Nanobody design against a YbaB/EbfC family nucleoid-associated protein

This site asks a binder to cover small nonpolar patches while accommodating charges of both signs. The target is a YbaB/EbfC family nucleoid-associated protein from a Peptococcaceae bacterium, and its strands, a short loop and a neighboring helix put glutamates close to arginine and lysine. A side chain that attracts one of these can easily repel another.

Target sequence: MMQNMGSIIQQMQQVQQALREMKIEVGDPAGIFRVVINGRQEVAGVEFDPAALSPDRIEELQSAVAAVFNRAITESKQMVKGEIAKMTQGMNLPNLPGMF

Starting nanobody sequence: QVQLQESGGGLVQSGGSLRLSCAASRNIIRYSIMGWYRQAPGNQRELVASIVSDGETYYVDSVKGRFTISRDIAENTVYLQMNSLNPEDTAVYYCKGRDPRDDSREDYWGKGTQVTVSS

Every structure and binding outcome described here is computed, with none measured. Numbering is sequential along each chain and follows no antibody scheme. All substitutions are in the nanobody, and target residues are identified as such. Each round is built on and compared with the current lead, initially the starting sequence.

Round 1. Y58H, in CDR2, leaves predicted affinity about the same. Both tyrosine and histidine rest against target P29 and A30, suggesting that either flat ring can cover this small nonpolar patch of the loop. The current lead keeps Y58.

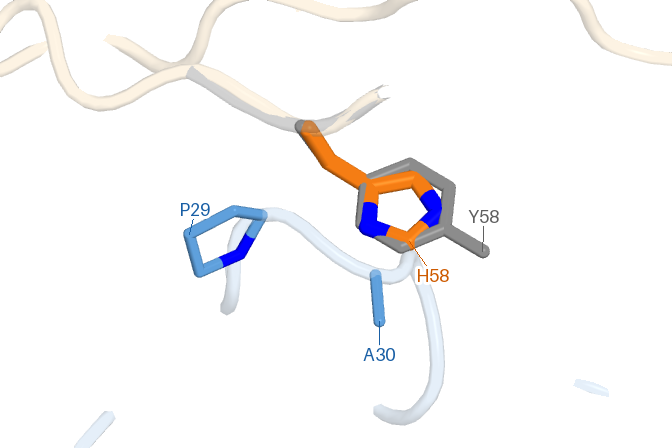
Y58H beside target P29 and A30, with the old side chain in gray, the new one in orange and target residues in blue. These views use one predicted model apiece and draw its polar contacts as dashes; the text goes by what most predictions agree on, which may be fewer bonds.

Round 2. V52F, in CDR2, has little predicted effect. Valine touches target P29, while phenylalanine extends over target G27 and D28 as well, and binder D54 gains contact with target E75. However, binder Y31 leaves target I24, and binder S50 and E56 lose their contacts with target P29. The larger ring seems to trade one set of contacts for another, and it is not kept.

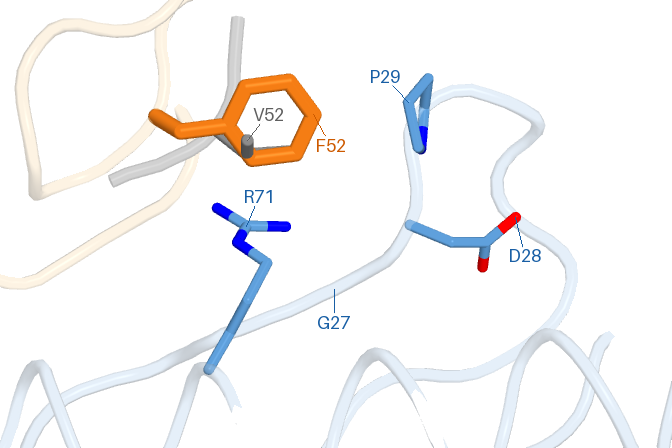
V52F with target G27, D28, P29 and R71.

Round 3. With V52T, in CDR2, predicted affinity rises. Threonine keeps valine's contact with target P29, and binder D54 again settles against target E75, this time with nothing lost elsewhere. A side chain of the same shape bearing a hydroxyl may better suit this partly polar spot, although no new hydrogen bond appears. This variant becomes the current lead.

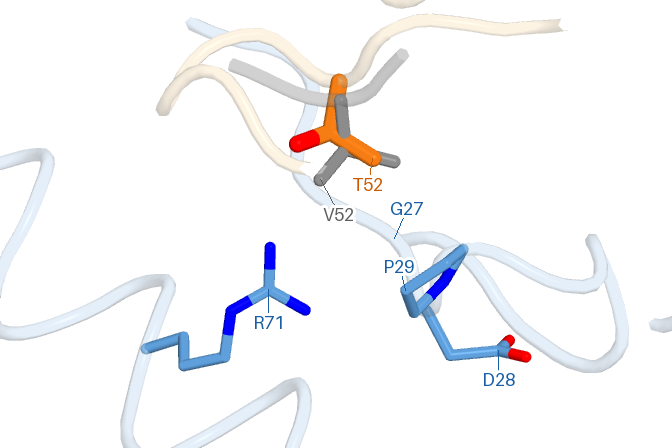
V52T with target G27, D28, P29 and R71.

Round 4. S32H, in CDR1, is computed to be strongly unfavorable. Serine only grazes target E25, whereas histidine presses against it and forms a hydrogen bond. Binder I33 gains contact with target G27, and binder S53 hydrogen bonds to target E75. But I33 loses its backbone hydrogen bond to target E25, and binder R30 loses its salt bridge to target E75. The ring probably disturbs how CDR1 lies along the strand, so S32 stays.

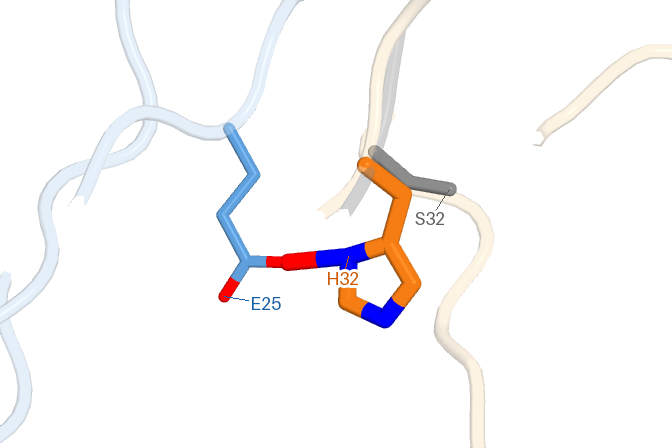
S32H beside target E25.

Round 5. For R101Y, in CDR3, the predicted effect is strongly negative. Arginine has only glancing contact with target E21 and K23. Tyrosine lies against target M22 and K23 and hydrogen bonds to the K23 backbone. These added contacts do not explain the decline, and the substitution is dropped.

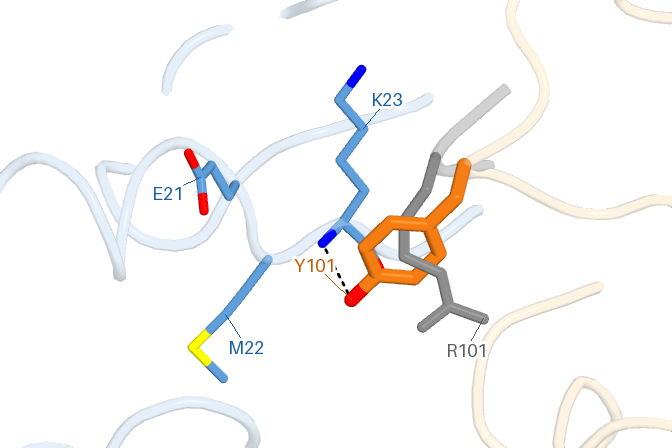
R101Y with target E21, M22 and K23.

Round 6. Predicted affinity falls sharply with I33K, in CDR1. Isoleucine lies across target E25 and R34 while its backbone hydrogen bonds to E25. With lysine, the nanobody cannot be placed reliably. A plausible reason is that lysine gives up a compact nonpolar surface and brings positive charge near target R34, despite the glutamate nearby. I33 is retained.

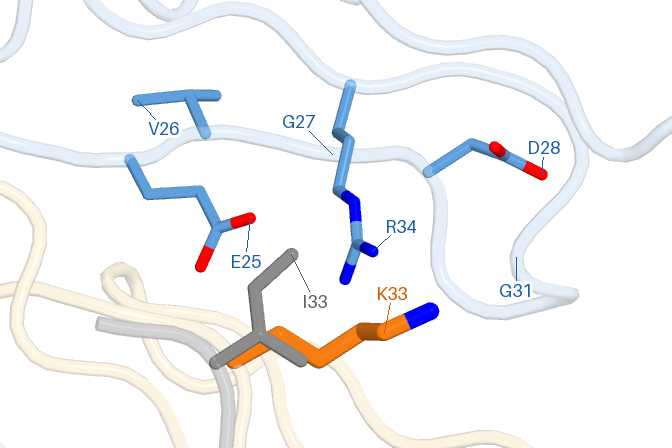
I33K with target E25, V26, G27, D28, G31 and R34.

Round 7. R105W, in CDR3, is computed to be roughly neutral. In the current lead, arginine hydrogen bonds to the backbone of target V46. Tryptophan instead spreads over target V36, A44, G45 and E47, and binder I33 gains contact with target G27. The wider coverage may simply offset the lost polar interaction, and the current lead is unchanged.

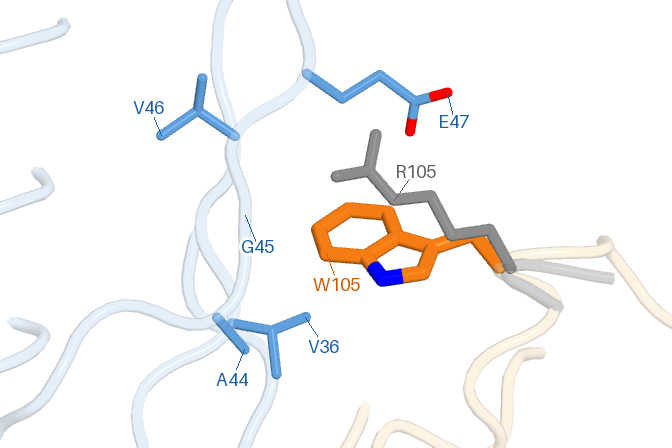
R105W with target V36, A44, G45, V46 and E47.

Round 8. D103E, in CDR3, makes little difference to predicted affinity. Aspartate forms a salt bridge with target K23, while the longer glutamate finds no lasting partner. The bridge therefore seems to contribute little, as is common for charge pairs exposed to water. D103 stays.

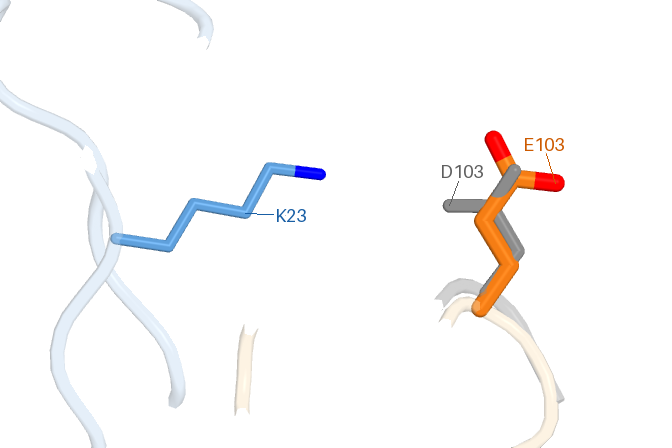
D103E beside target K23.

Round 9. The predicted effect of R101S, in CDR3, is negligible. Serine, like arginine, only brushes target E21 and K23. Positive charge appears unnecessary here, which suggests that the penalty in round 5 comes from something tyrosine adds. The current lead keeps R101.

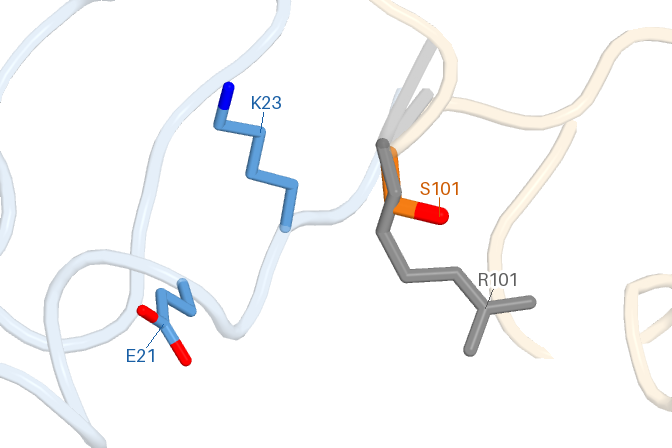
R101S with target E21 and K23.

Round 10. With S53D, in CDR2, predicted affinity falls steeply. Serine touches target I24 and hydrogen bonds to the backbone of target E25. Aspartate keeps the I24 contact and forms a salt bridge with target R71, but gives up the hydrogen bond and sits near the negative charge of target E75. Binder R30 loses its salt bridge to E75, and binder D54 its close contact with it. Crowding another acid into this corner probably costs more than the new bridge returns, and S53 stays.

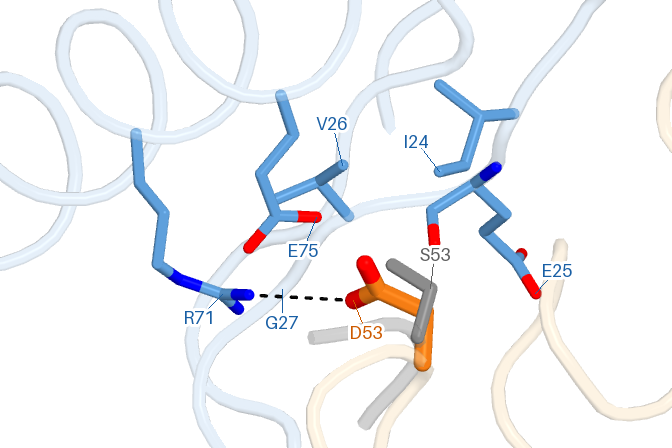
S53D with target I24, E25, V26, G27, R71 and E75.

Round 11. Y31L+S50N+R98K+R105Q, spanning all three CDRs, is computed to be favorable. Leucine at 31 gives up tyrosine's contacts with target I24 and M79 but preserves the backbone-to-backbone hydrogen bond with target E25. N50, like serine, hydrogen bonds to the backbone of target P29. Where R98 forms salt bridges with target E25 and E47, K98 lies against E25 and pairs only with it, still near target R34. Q105 exchanges the hydrogen bond to target V46 for contact with target V36.

Elsewhere, binder D107 gains a salt bridge with target R34 despite approaching target E25, binder I33 reaches target G27, and binder R30 loses its bridge to target E75. The rearranged charge pairs may fit the strands better, but no single substitution can be credited. All four pass into the current lead.

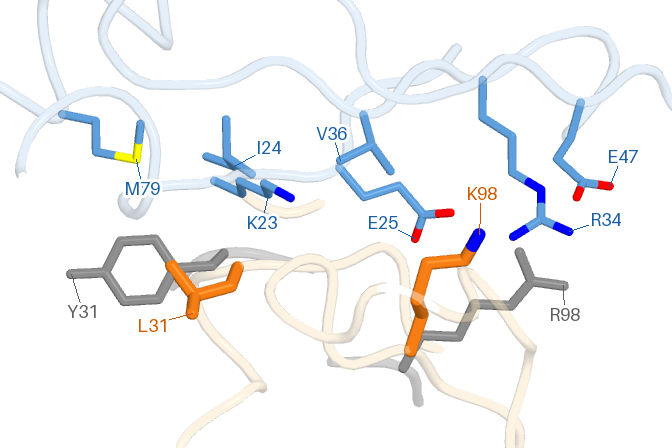
R98K and Y31L with target K23, I24, E25, R34, V36, E47 and M79.

Round 12. L31N+S32V+S53Y+D103N, across the three CDRs, has a strongly negative predicted effect. In the current lead, the L31 backbone bonds to target E25, while binder S32 and D103 only skim target E25 and K23, respectively. Binder S53 touches target I24 and hydrogen bonds to target E75 and the E25 backbone. The variant has no dependable modelled position. Added bulk at 32 or 53 could be responsible, but the effects cannot be separated, and the set is discarded.

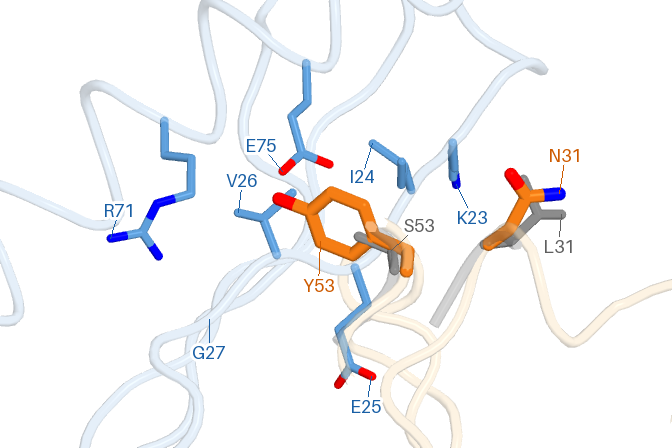
S53Y and L31N, laid onto the earlier design's pose, with target K23, I24, E25, V26, G27, R71 and E75.

Round 13. Predicted affinity falls substantially with L31Y+I33T+R101E+Q105F, in CDR1 and CDR3. Y31 recovers its contacts with target I24 and M79. T33 keeps the backbone bond to target E25 and adds a side-chain hydrogen bond, but loses isoleucine's coverage of target E25, G27 and R34. E101 only grazes target E21, and F105 extends from target V36 to G45 and V46. Binder K98 and P100 shift their contacts, with K98 losing its salt bridge to target E25, and binder S53 loses its bond to the E25 backbone. Losing I33's nonpolar surface is one possible cause, consistent with round 6, but is not isolated. None is kept.

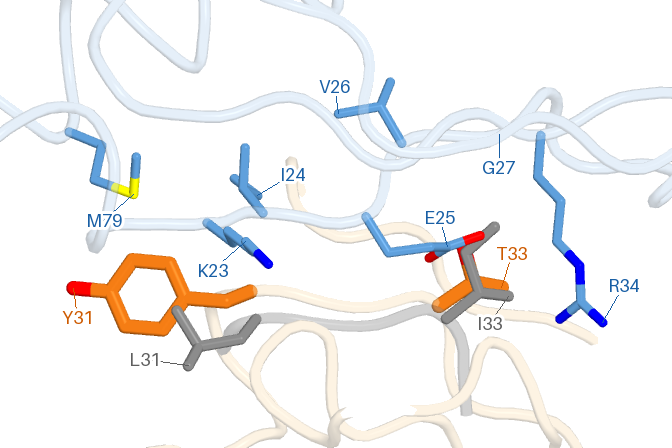
I33T and L31Y with target K23, I24, E25, V26, G27, R34 and M79.

Round 14. S53R, in CDR2, leaves predicted affinity essentially level. Arginine retains the contact with target I24 and replaces serine's hydrogen bonds with a salt bridge to target E75. Binder S32 moves against target E25, while binder K98 gains contact with target V36 but loses its bridge to E25. Binder D54 loses its close contact with target E75. Compared with round 10, this suggests that the position accepts positive charge much more readily than negative. The current lead keeps S53.

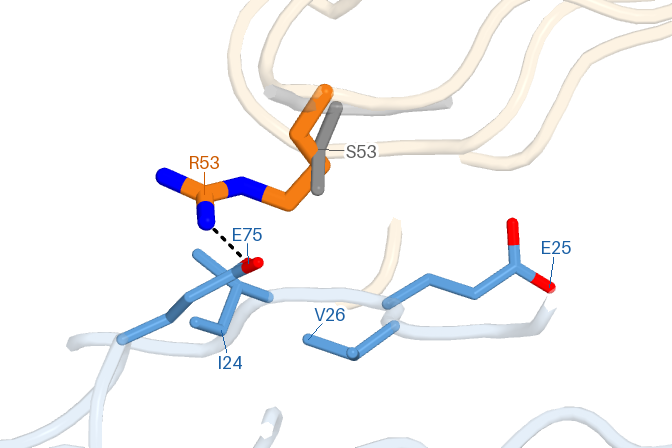
S53R with target I24, E25, V26 and E75.

Round 15. K96Q, at the base of CDR3, is computed to be highly unfavorable. Lysine sits near the positive charge of target R34, so neutralizing it might seem helpful, yet the glutamine variant has no reliable binding pose. The target contacts do not explain this. K96 may support the shape of CDR3 or balance nearby binder acids, and it is retained.

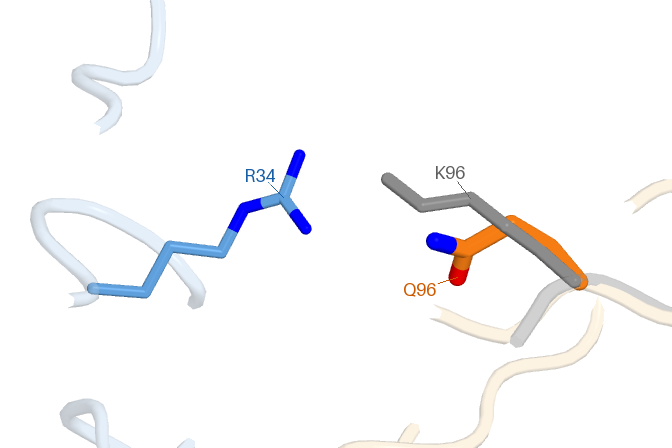
K96Q, laid onto the earlier design's pose, beside target R34.

Round 16. With P100Y, in CDR3, predicted affinity falls markedly. Proline nestles against target K23, I24 and V36. Tyrosine keeps K23 and V36 but exchanges I24 for target E25, to which it hydrogen bonds. Binder R30 regains its bridge to target E75 and binder L31 meets target I24, while binder D54 and Q105 lose their close contacts with target E75 and V36, respectively. Proline's compact, rigid ring probably holds the loop in a better shape, so it stays.

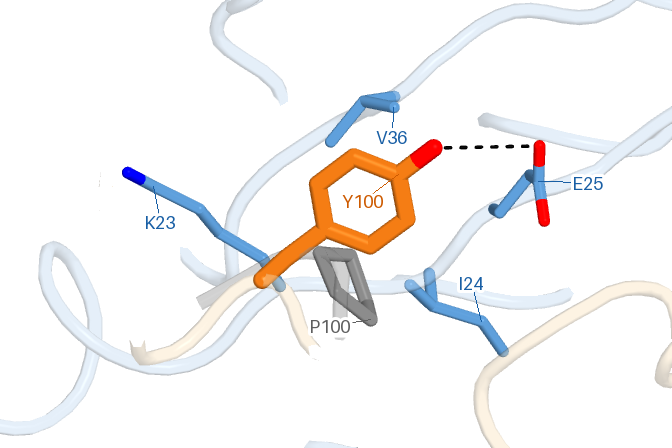
P100Y with target K23, I24, E25 and V36.

Round 17. For L31V+S53R+D54Y+D107G, across the three CDRs, the predicted effect is severely negative. The substitutions affect L31 and S53, which both bond to the target E25 backbone, D54, which rests against target E75, and D107, which pairs with target R34. No trustworthy pose emerges. Since S53R alone is neutral, the cause probably lies in the other substitutions or in the combination. The current lead is unchanged.

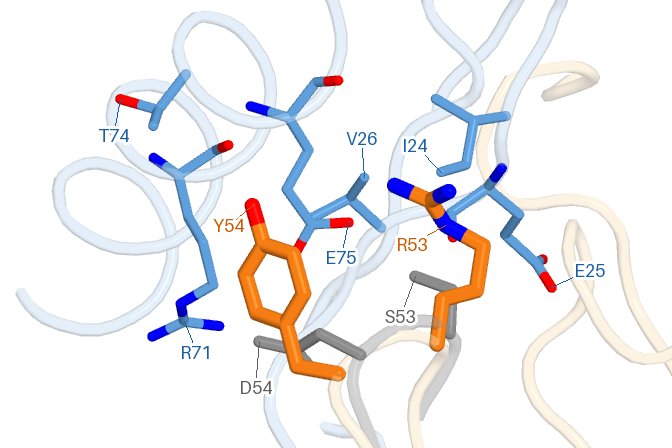
D54Y and S53R, laid onto the earlier design's pose, with target I24, E25, V26, R71, T74 and E75.

Round 18. T52A+S53A+Y58N+D107Y, in CDR2 and CDR3, is computed to be unfavorable. A52 leaves target P29 and only brushes target R71. A53 still touches target I24 but lacks serine's hydrogen bonds. N58 stays against target P29 and bonds to its backbone, giving up target A30, while binder N50 loses its own bond to P29. Y107 exchanges the salt bridge with target R34 for a hydrogen bond to target E25 and contact with target E25, R34 and E47. Thinner coverage of the target loop or the missing polar pairs could account for the decline, and the set is dropped.

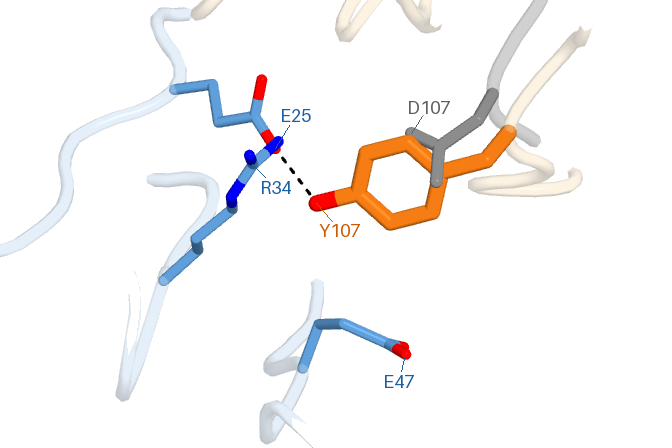
D107Y with target E25, R34 and E47.

Round 19. With E56Y, in CDR2, predicted affinity rises. Glutamate touches only target P29, whereas tyrosine lies against both P29 and target R71. Binder R30 recovers its salt bridge with target E75, and binder Q105 loses contact with target V36. An aromatic ring can cover both a proline ring and an arginine side chain, which plausibly explains the gain. This variant becomes the current lead.

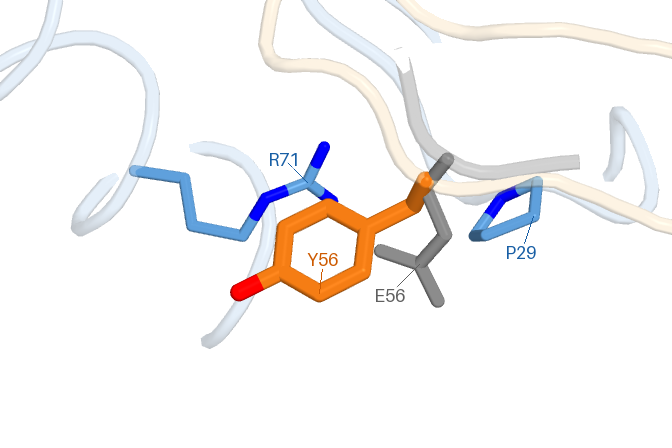
E56Y with target P29 and R71.

The best design overall is the one from round 19, carrying Y31L+S50N+V52T+E56Y+R98K+R105Q. Its predicted affinity is far above that of the starting nanobody, and its interface is modelled with confidence.

Final nanobody sequence: QVQLQESGGGLVQSGGSLRLSCAASRNIIRLSIMGWYRQAPGNQRELVANITSDGYTYYVDSVKGRFTISRDIAENTVYLQMNSLNPEDTAVYYCKGKDPRDDSQEDYWGKGTQVTVSS

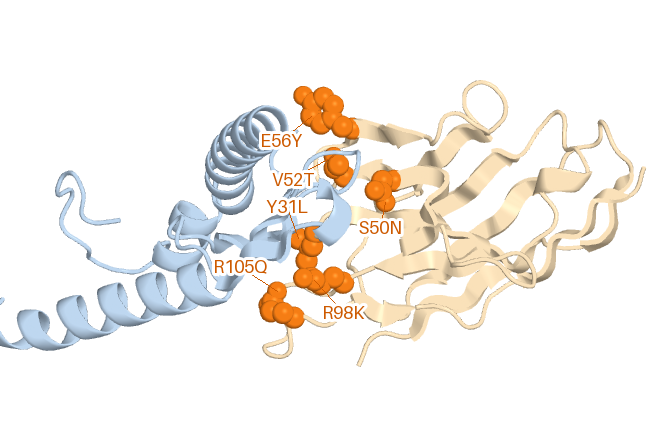
The whole final complex, with the target in pale blue, the binder in pale orange and side chains that differ from the start as orange spheres.

The predictions favor a binder that holds the target strand around E25 while surrounding the loop at P29. Along the strand, they favor backbone hydrogen bonds from binder positions 31 and 33, nonpolar isoleucine at 33, a small residue at 32 and proline at 100. Around the loop, they favor threonine at 52, a hydrogen bond donor at 50, a flat ring at 58 and tyrosine at 56, which also reaches target R71. Position 53 suits serine and tolerates arginine.

The preferred charge arrangement pairs binder K98 with target E25, binder D107 with target R34, binder D54 with target R71 and binder R30 with target E75, although these pairs are not individually shown to be essential. Lysine at 96 is favored despite its closeness to target R34. The predictions argue against aspartate at 53, lysine at 33, glutamine at 96, histidine at 32 and tyrosine at 100 or 101. Several of these add contacts while lowering predicted affinity, so a new interaction needs to be weighed against the backbone bonds, loop shape and neighboring charges it may disturb.